# Side-chain swaps in an antibody against a DUF2087 domain-containing protein

The target was a DUF2087 domain-containing protein from Dermacoccaceae.

Target sequence: MTTPLERIVRREPRLATFVHDGRLTRIPRRPAVAAKLYAATAAELTPEVTMSETEINNLLRPIWSDVSTLRRALVDHGHLRRSADGSRYERSDSTGG

Starting antibody Fv, numbered sequentially along each chain: VH: EVQLLESGGDLIQPGGSLRLSCAASGVTISDYLMSWVRQAPGKGLEWVSIIYRSGRTYYADSVKGRFTISRDNSKNTLYLQMHSLRAEDTAVYYCARVNTLLVLDVWGKGTTVTVSS VL: DIVMTQSPSFLSASVGDRVTITCRASQGILNFLAWYQQKPGKAPKLLIQAANKLQSGVPSRFSGSGSGTEFTLTISSLQPEDFATYYCQQYDDYPFTFGQGTKVEIK

A model of the two together, with the target as the first chain:
Amino acid sequence: MTTPLERIVRREPRLATFVHDGRLTRIPRRPAVAAKLYAATAAELTPEVTMSETEINNLLRPIWSDVSTLRRALVDHGHLRRSADGSRYERSDSTGG
Amino acid sequence: EVQLLESGGDLIQPGGSLRLSCAASGVTISDYLMSWVRQAPGKGLEWVSIIYRSGRTYYADSVKGRFTISRDNSKNTLYLQMHSLRAEDTAVYYCARVNTLLVLDVWGKGTTVTVSS
Amino acid sequence: DIVMTQSPSFLSASVGDRVTITCRASQGILNFLAWYQQKPGKAPKLLIQAANKLQSGVPSRFSGSGSGTEFTLTISSLQPEDFATYYCQQYDDYPFTFGQGTKVEIK
């Protein structure tokens, strides 16, 4: 059985240097490497499903312990849309239009 | 269908200020990162600035402290506020949409800024 | 800043020719390299991202290769609409610098 992080690294092998004992040790500092992490993380989310903040946090927690930072980065990089009141999230993608 | 239309380019004296606008249609710019790139007459492309959805920004050293990138989501418009203009700022200024991998996938038509005495 | 150097700066070619443009980075940028085409009086257009991934709607005669510090854009059979200036851009680290451009003109 594969974890979300194992699937992310299989998809983006260059991220392996940031993984130790099955855990992400830090967010990459170089912009394009970080963008790859966020894209690979977003690929683990179900498309066309609206989720609560708690549901998103539970999906992200196996990937990075500072869940709120990761969630905000996914929004900031255009992978998640957040409702005006902040209660709901959905995955953004180029085919969803 | 996605269109970016720059405006606000003008002839201005050194030391002056100017605000460029980029009106978007067919896309909601609050969903994307946005960028400015410029091109001096007869010269190549020069990256100027980027803005993230959170408002986080980065600038080329040549404009840092003089230019400010911003957006007004209610008007679906990106801005470049320019101060302390110099002759070397003379260029066509393009706005561009930035995709999730940080590449400029949609470009506007450009607006011309000329800084001359 | 990561300096991007294109060669040649200028290229004269005939319709049907195979054209190769080289882009060299001053440090390793993995595959974080894009290619753009700009025709006179027009805005640039994205051709390739991630060194070798063709954008939708770009003709298959365009291809990209390379990683690390050396990259190529190849046009397998030059067409009349391909006479333009081509720019590489690295997006590995800020500022996201462009090469100086390669102008492709008819012979």
């Amino acid at each position: 059985m594969t974890t979300p992080l194992e699937r992310i690294v299989r998809r983006e092998p260059r991220l392996a240097t940031f993984v130790h004992d099955g855990r992400l040790t830090r967010i990459p500092r170089r912009p394009a490497v970080a963008a790859k992490l966020y894209a690979a993380t977003a690929a683990e989310l179900t498309p066309e499903v609206t989720m609560s903040e708690t549901e998103i946090n539970n999906l992200l927690r196996p990937i990075w312990s500072d869940v709120s930072t990761l969630r905000r980065a996914l929004v900031d990089h255009g992978h998640l849309r957040r409702s005006a009141d902040g209660s709901r999230y959905e995955r953004s993608d180029s085919t969803g239009g | 269908e996605v269109q970016l239309l720059e405006s606000g380019g003008d002839l201005i004296q050194p030391g002056g200020s100017l605000r460029l606008s980029c009106a978007a249609s067919g896309v909601t710019i609050s969903d994307y990162l946005m960028s400015w790139v410029r091109q001096a007459p007869g010269k190549g492309l020069e990256w100027v600035s980027i803005i993230y959805r959170s408002g986080r920004t980065y600038y080329a050293d040549s404009v840092k402290g003089r230019f400010t990138i911003s957006r007004d989501n209610s008007k679906n418009t990106l801005y470049l506020q320019m101060h302390s203009l110099r002759a070397e700022d003379t260029a066509v200024y393009y706005c561009a949409r930035v995709n999730t991998l940080l590449v400029l996938d949609v470009w506007g038509k450009g607006t011309t800024v000329t800084v001359s005495s | 800043d990561i300096v991007m150097t294109q060669s040649p700066s200028f290229l004269s070619a005939s319709v049907g020719d195979r054209v190769t443009i080289t882009c060299r980075a001053s440090q390793g940028i993995l595959n974080f390299l894009a290619w753009y085409q700009q025709k006179p009086g027009k805005a640039p257009k994205l051709l390739i991202q991630a060194a070798n991934k063709l954008q939708s709607g770009v003709p298959s005669r365009f291809s990209g290769s390379g990683s690390g510090t050396e990259f190529t854009l190849t046009i397998s059979s030059l067409q009349p609409e391909d006479f333009a200036t081509y720019y590489c851009q690295q997006y590995d680290d800020y500022p996201f610098t462009f090469g100086q451009g390669t102008k492709v003109e008819i012979k």

Nothing was assayed, so every structure and every effect on binding here is a model's prediction.

## Step 1: heavy-chain L102I

Heavy-chain L102I, in CDR-H3, was predicted to be damaging relative to the starting design, which remained the parent. Leucine had packed against target P31 and A35, whereas isoleucine kept only A35. Branching closer to the backbone probably suited this small nonpolar patch less well.

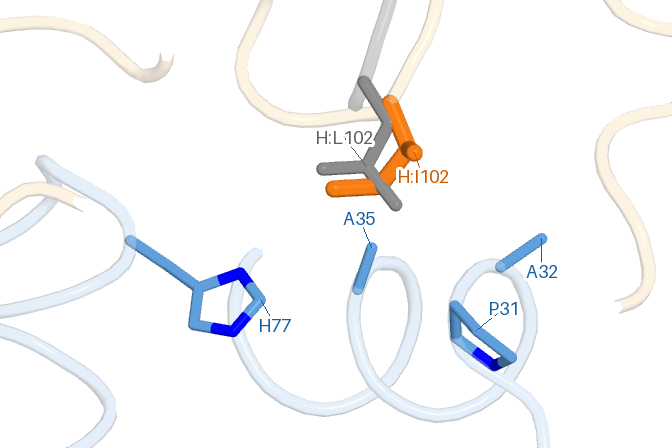
Heavy-chain L102I near target P31 and A35, with the old side chain gray, the new one orange and target residues blue. The close-ups each come from a single predicted structure, whose polar contacts are dashed; some don't hold up in repeat predictions, and the text doesn't count them.

## Step 2: heavy-chain Y52E

With heavy-chain Y52E in CDR-H2, the antibody was expected to be a much weaker binder, and the swap was dropped. Tyrosine had rested against target D76 and H77. The variant could not be placed reliably, but losing a ring and bringing negative charge beside an aspartate were plausible causes.

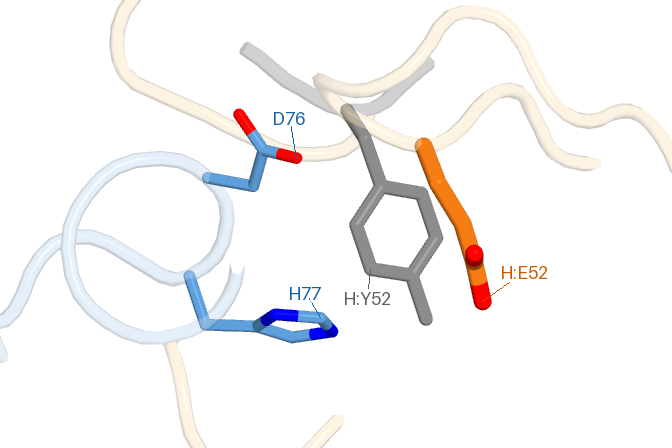
Heavy-chain Y52E beside target D76 and H77.

## Step 3: heavy-chain L101D

Heavy-chain L101D, in CDR-H3, was predicted to be highly advantageous and became the parent. Leucine had only grazed target A35, K36 and A39. Aspartate formed a salt bridge with K36, and this pairing of opposite charges probably drove the gain. Elsewhere, heavy-chain D31 paired with target R81, and light-chain F32 replaced light-chain L30 against target R14.

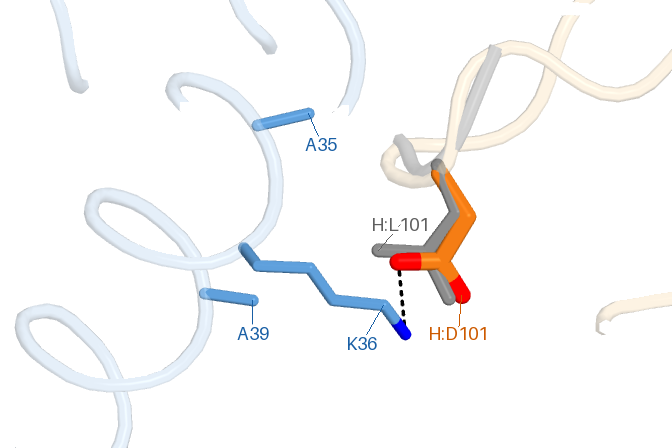
Heavy-chain L101D near target A35, K36 and A39.

## Step 4: heavy-chain T100K

Next door, heavy-chain T100K was expected to give a weaker binder and was discarded. Lysine kept threonine's packing on target G78 and H79 and added hydrogen bonds to S94 and the G78 backbone, while light-chain D93 lost target P31. The new bonds may not have repaid the cost of confining a flexible, charged side chain.

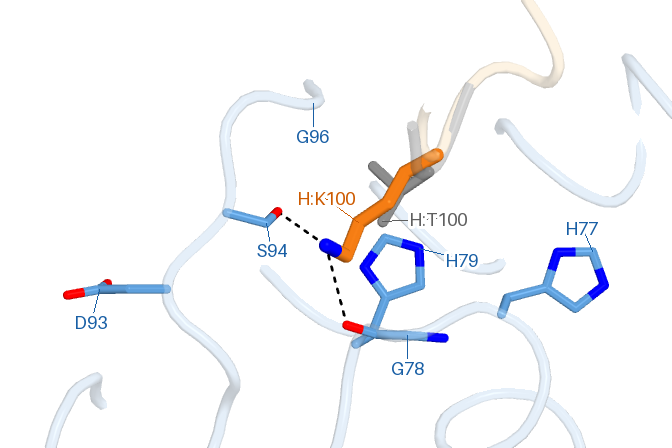
Heavy-chain T100K near target G78, H79 and S94.

## Step 5: light-chain F32L

Light-chain F32L, in CDR-L1, was predicted to be severely damaging, so the parent stood. Phenylalanine had spanned target R14, A32, V33 and K36, while leucine reached only A32. The broad ring seemed necessary to cover this surface, which can include the nonpolar stems of arginine and lysine.

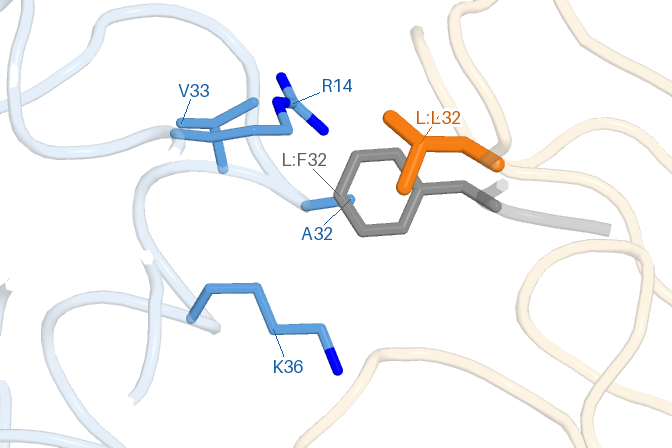
Light-chain F32L among target R14, A32, V33 and K36.

## Step 6: heavy-chain Y52H and light-chain I29F

Combining heavy-chain Y52H with light-chain I29F gave what was expected to be a weaker binder, and neither was kept. Histidine hydrogen-bonded to target D76 but lost tyrosine's packing on H77. In CDR-L1, isoleucine had brushed target R30, and phenylalanine found no lasting contact. Either swap could have been responsible.

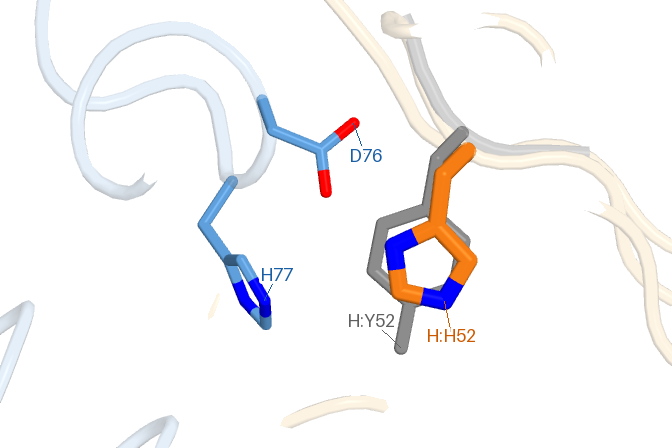
Heavy-chain Y52H beside target D76 and H77.

## Step 7: heavy-chain D31N and T100W

Heavy-chain D31N and T100W were together predicted to be tolerated, with no clear gain to carry forward. Asparagine, in CDR-H1, gave up the salt bridge to target R81, while tryptophan extended the packing from target G78 and H79 to S94 and T95. The effects may have cancelled, or both may have been small.

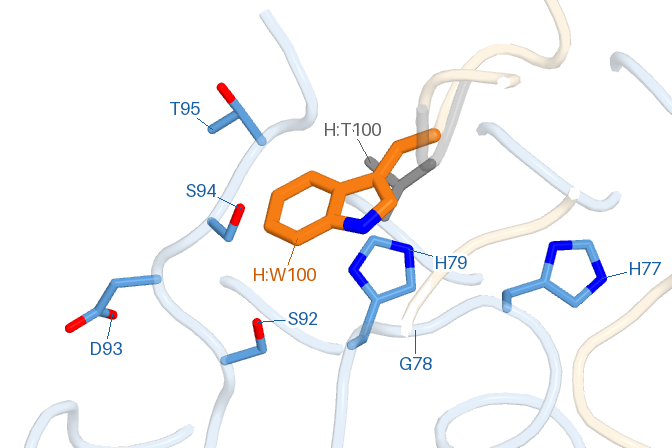
Heavy-chain T100W near target G78, H79, S94 and T95.

## Step 8: heavy-chain T100F and light-chain Y91V

The pair heavy-chain T100F and light-chain Y91V was predicted to be damaging and was set aside. Phenylalanine reached the same target residues as tryptophan had. In CDR-L3, valine largely lost tyrosine's packing on target A32. That made Y91V the likelier cause, although it was not isolated.

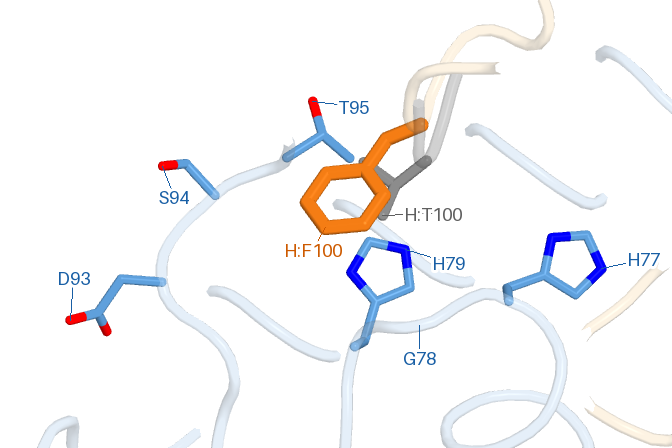
Heavy-chain T100F near target G78, H79, S94 and T95.

## Step 9: heavy-chain R53L and light-chain N31D

Heavy-chain R53L with light-chain N31D was expected to make a stronger binder, and both entered the parent. In CDR-H2, leucine lost arginine's hydrogen bonds to the backbone of target V75 and L80, but still packed on D76 and gained a backbone-to-backbone bond with it. In CDR-L1, aspartate turned a hydrogen bond with target R14 into a salt bridge. Both swaps made the antibody more negative, which may have suited the basic residues nearby, but their contributions could not be separated.

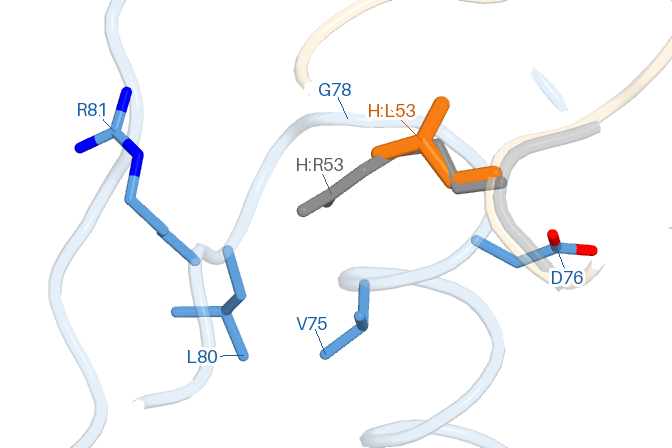
Heavy-chain R53L near target V75, D76 and L80.

## Step 10: heavy-chain R56V and D101S

Making heavy-chain R56V and D101S together was predicted to be very damaging, and both were rejected. Valine lost the CDR-H2 salt bridge to target D76. Serine lost the one to target K36 and merely brushed G96. The result fitted an important role for charge pairing without showing which pair mattered more.

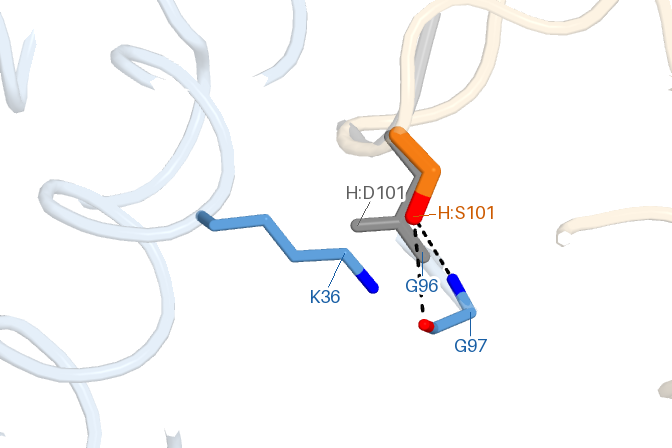
Heavy-chain D101S with target K36 and G96.

## Step 11: heavy-chain T100V

Heavy-chain T100V was predicted to be tolerated, and the parent stayed as it was. Threonine had by now been packing on target H79 and T95, and the similarly shaped valine kept H79. Neither the hydroxyl nor the T95 contact appeared essential.

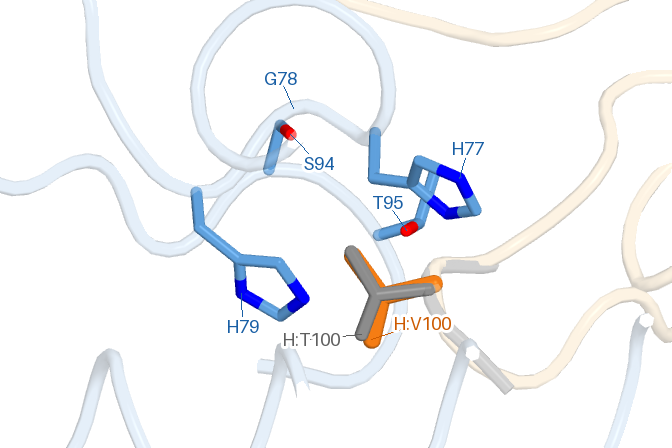
Heavy-chain T100V near target H79 and T95.

## Step 12: light-chain D92W and D93Y

A much weaker binder was expected from light-chain D92W plus D93Y, and neither was retained. Tryptophan traded the salt bridge with target R30 for packing on R30 and V33, while tyrosine lay against R30 instead of P31. Adjacent large rings may have strained CDR-L3, and the loop also lost negative charge beside an arginine.

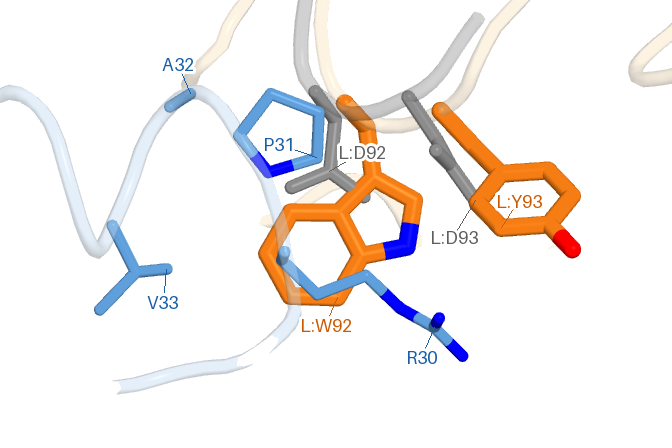
Light-chain D92W and D93Y near target R30, P31 and V33.

## Step 13: light-chain Y91L

On its own, light-chain Y91L was predicted to be severely damaging and was dropped. In this parent, tyrosine made only marginal contact with target A32, as did leucine, so direct contacts did not explain the loss. The ring may have supported the surrounding loops, which would also fit step 8.

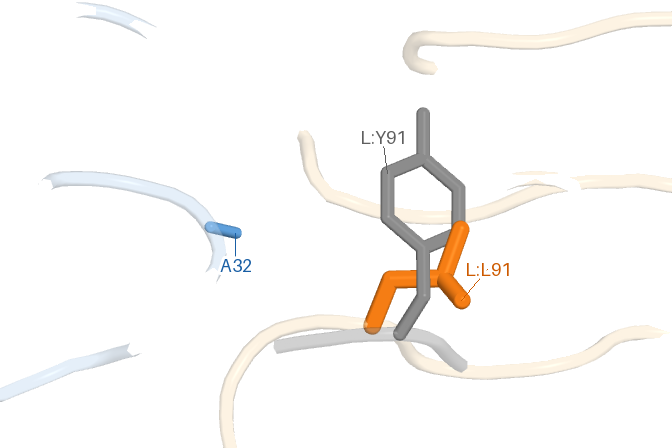
Light-chain Y91L near target A32.

## Step 14: heavy-chain R56S and L102K

The antibody carrying heavy-chain R56S and L102K was expected to be a far weaker binder, leaving the parent in place. No dependable complex emerged. Serine removed the charge that had paired with target D76, and lysine put a charge where leucine had covered target P31 and A35. Either could have been costly.

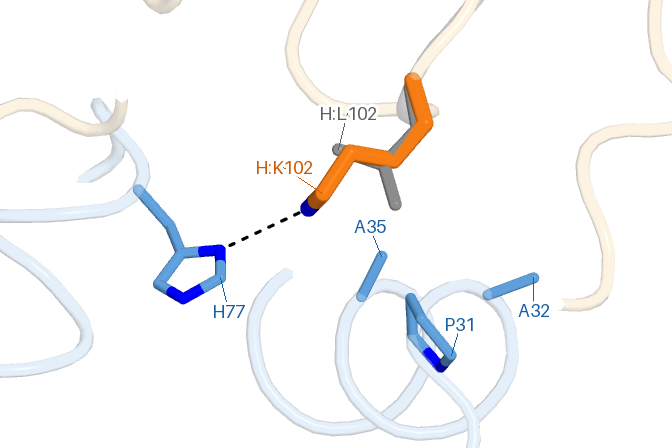
Heavy-chain L102K near target P31 and A35.

## Step 15: heavy-chain D31E and T100Y

Heavy-chain D31E with T100Y was predicted to be tolerated and was not adopted. Glutamate kept the charge but lost the salt bridge to target R81. Tyrosine packed on target G78 and H79 rather than H79 and T95, and hydrogen-bonded to the G78 backbone. As in step 7, a larger ring accompanied the loss of this bridge with little net effect.

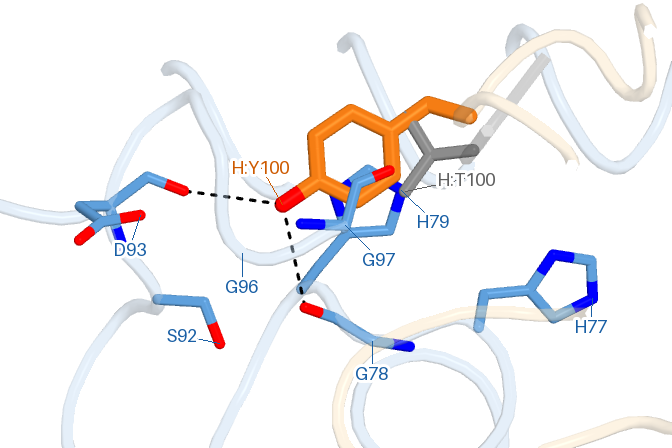
Heavy-chain T100Y near target G78 and H79.

## Step 16: heavy-chain L104M and light-chain D92V

Together, heavy-chain L104M and light-chain D92V were predicted to be advantageous and formed the new parent. At heavy-chain 104, in CDR-H3, neither residue held a contact with the target. Valine exchanged the salt bridge with target R30 for packing on it, and its backbone hydrogen-bonded to that of A32. This closer fit may have helped, though an indirect effect of methionine remained possible. The lost bridge alone therefore seemed unlikely to explain step 12.

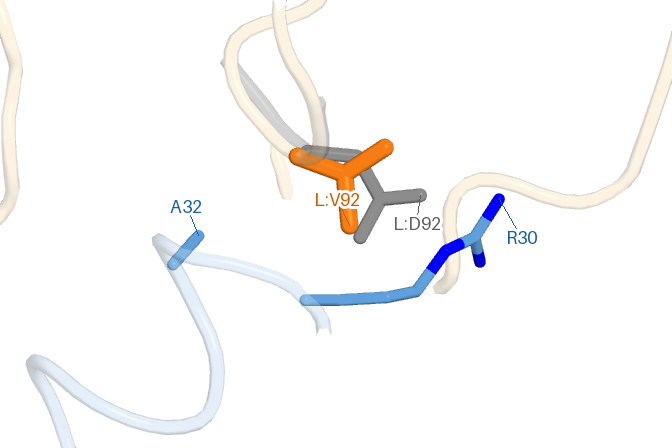
Light-chain D92V near target R30 and A32.

## Step 17: heavy-chain L53D

Heavy-chain L53D was expected to yield a weaker binder and was discarded. Aspartate still touched target D76 but lost leucine's backbone-to-backbone bond with it. Repulsion between the aspartates probably outweighed a new salt bridge between light-chain D93 and target R30. The value of negative charge seemed to depend on its immediate neighbours.

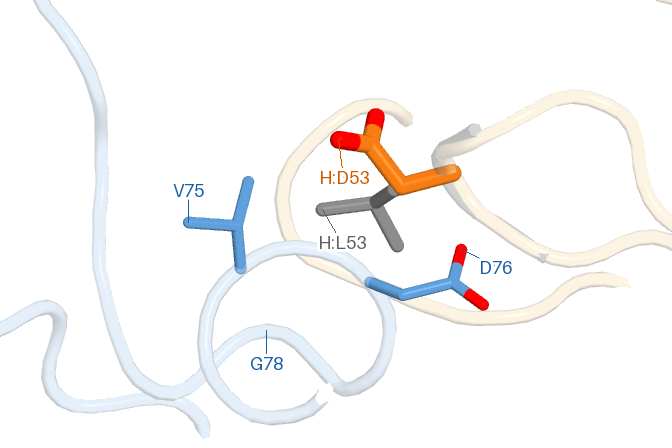
Heavy-chain L53D near target V75 and D76.

## Step 18: heavy-chain L33I and light-chain V92I

Heavy-chain L33I and light-chain V92I were jointly predicted to be tolerated, and the parent was retained. In CDR-H1, isoleucine loosened the packing on target H77. In CDR-L3, it preserved valine's contacts and added target V33. A small loss may have offset a small gain.

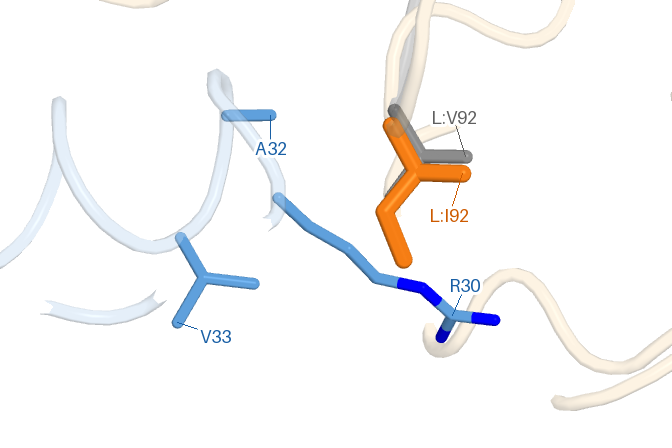
Light-chain V92I near target R30, A32 and V33.

## The resulting design

The best design came from step 16 and carried heavy-chain R53L, L101D and L104M with light-chain N31D and D92V. Its interface was modelled with confidence, and it was expected to be a much stronger binder than the starting antibody.

Final sequence: VH: EVQLLESGGDLIQPGGSLRLSCAASGVTISDYLMSWVRQAPGKGLEWVSIIYLSGRTYYADSVKGRFTISRDNSKNTLYLQMHSLRAEDTAVYYCARVNTDLVMDVWGKGTTVTVSS VL: DIVMTQSPSFLSASVGDRVTITCRASQGILDFLAWYQQKPGKAPKLLIQAANKLQSGVPSRFSGSGSGTEFTLTISSLQPEDFATYYCQQYVDYPFTFGQGTKVEIK

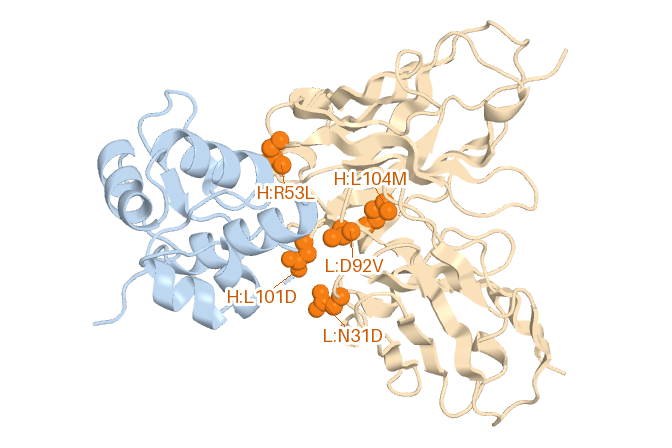
The whole final complex, with the target pale blue, the antibody pale orange and side chains that differ from the start as orange spheres.

## What this target wants from a binder

The predictions favored well-placed opposite charges, most clearly heavy-chain D101 against target K36. Light-chain D31 against target R14 and heavy-chain R56 against target D76 fitted this pattern, though both were varied only in paired swaps. Around target D76 and H77, they favored tyrosine at heavy-chain 52 and leucine at 53, with acids best avoided at both.

Along target R30 to K36, they favored shape and nonpolar packing: phenylalanine at light-chain 32, leucine at heavy-chain 102, and valine or isoleucine at light-chain 92. Replacing the ring at light-chain 32 or 91 with leucine was disfavored, as were large rings at light-chain 92 and 93 together.

Heavy-chain 100 accepted valine and, in paired swaps, tryptophan or tyrosine, but lysine was disfavored. Extra contacts there brought no predicted gain, so the better prospects lay in matching charge and shape at the positions that carried the interface.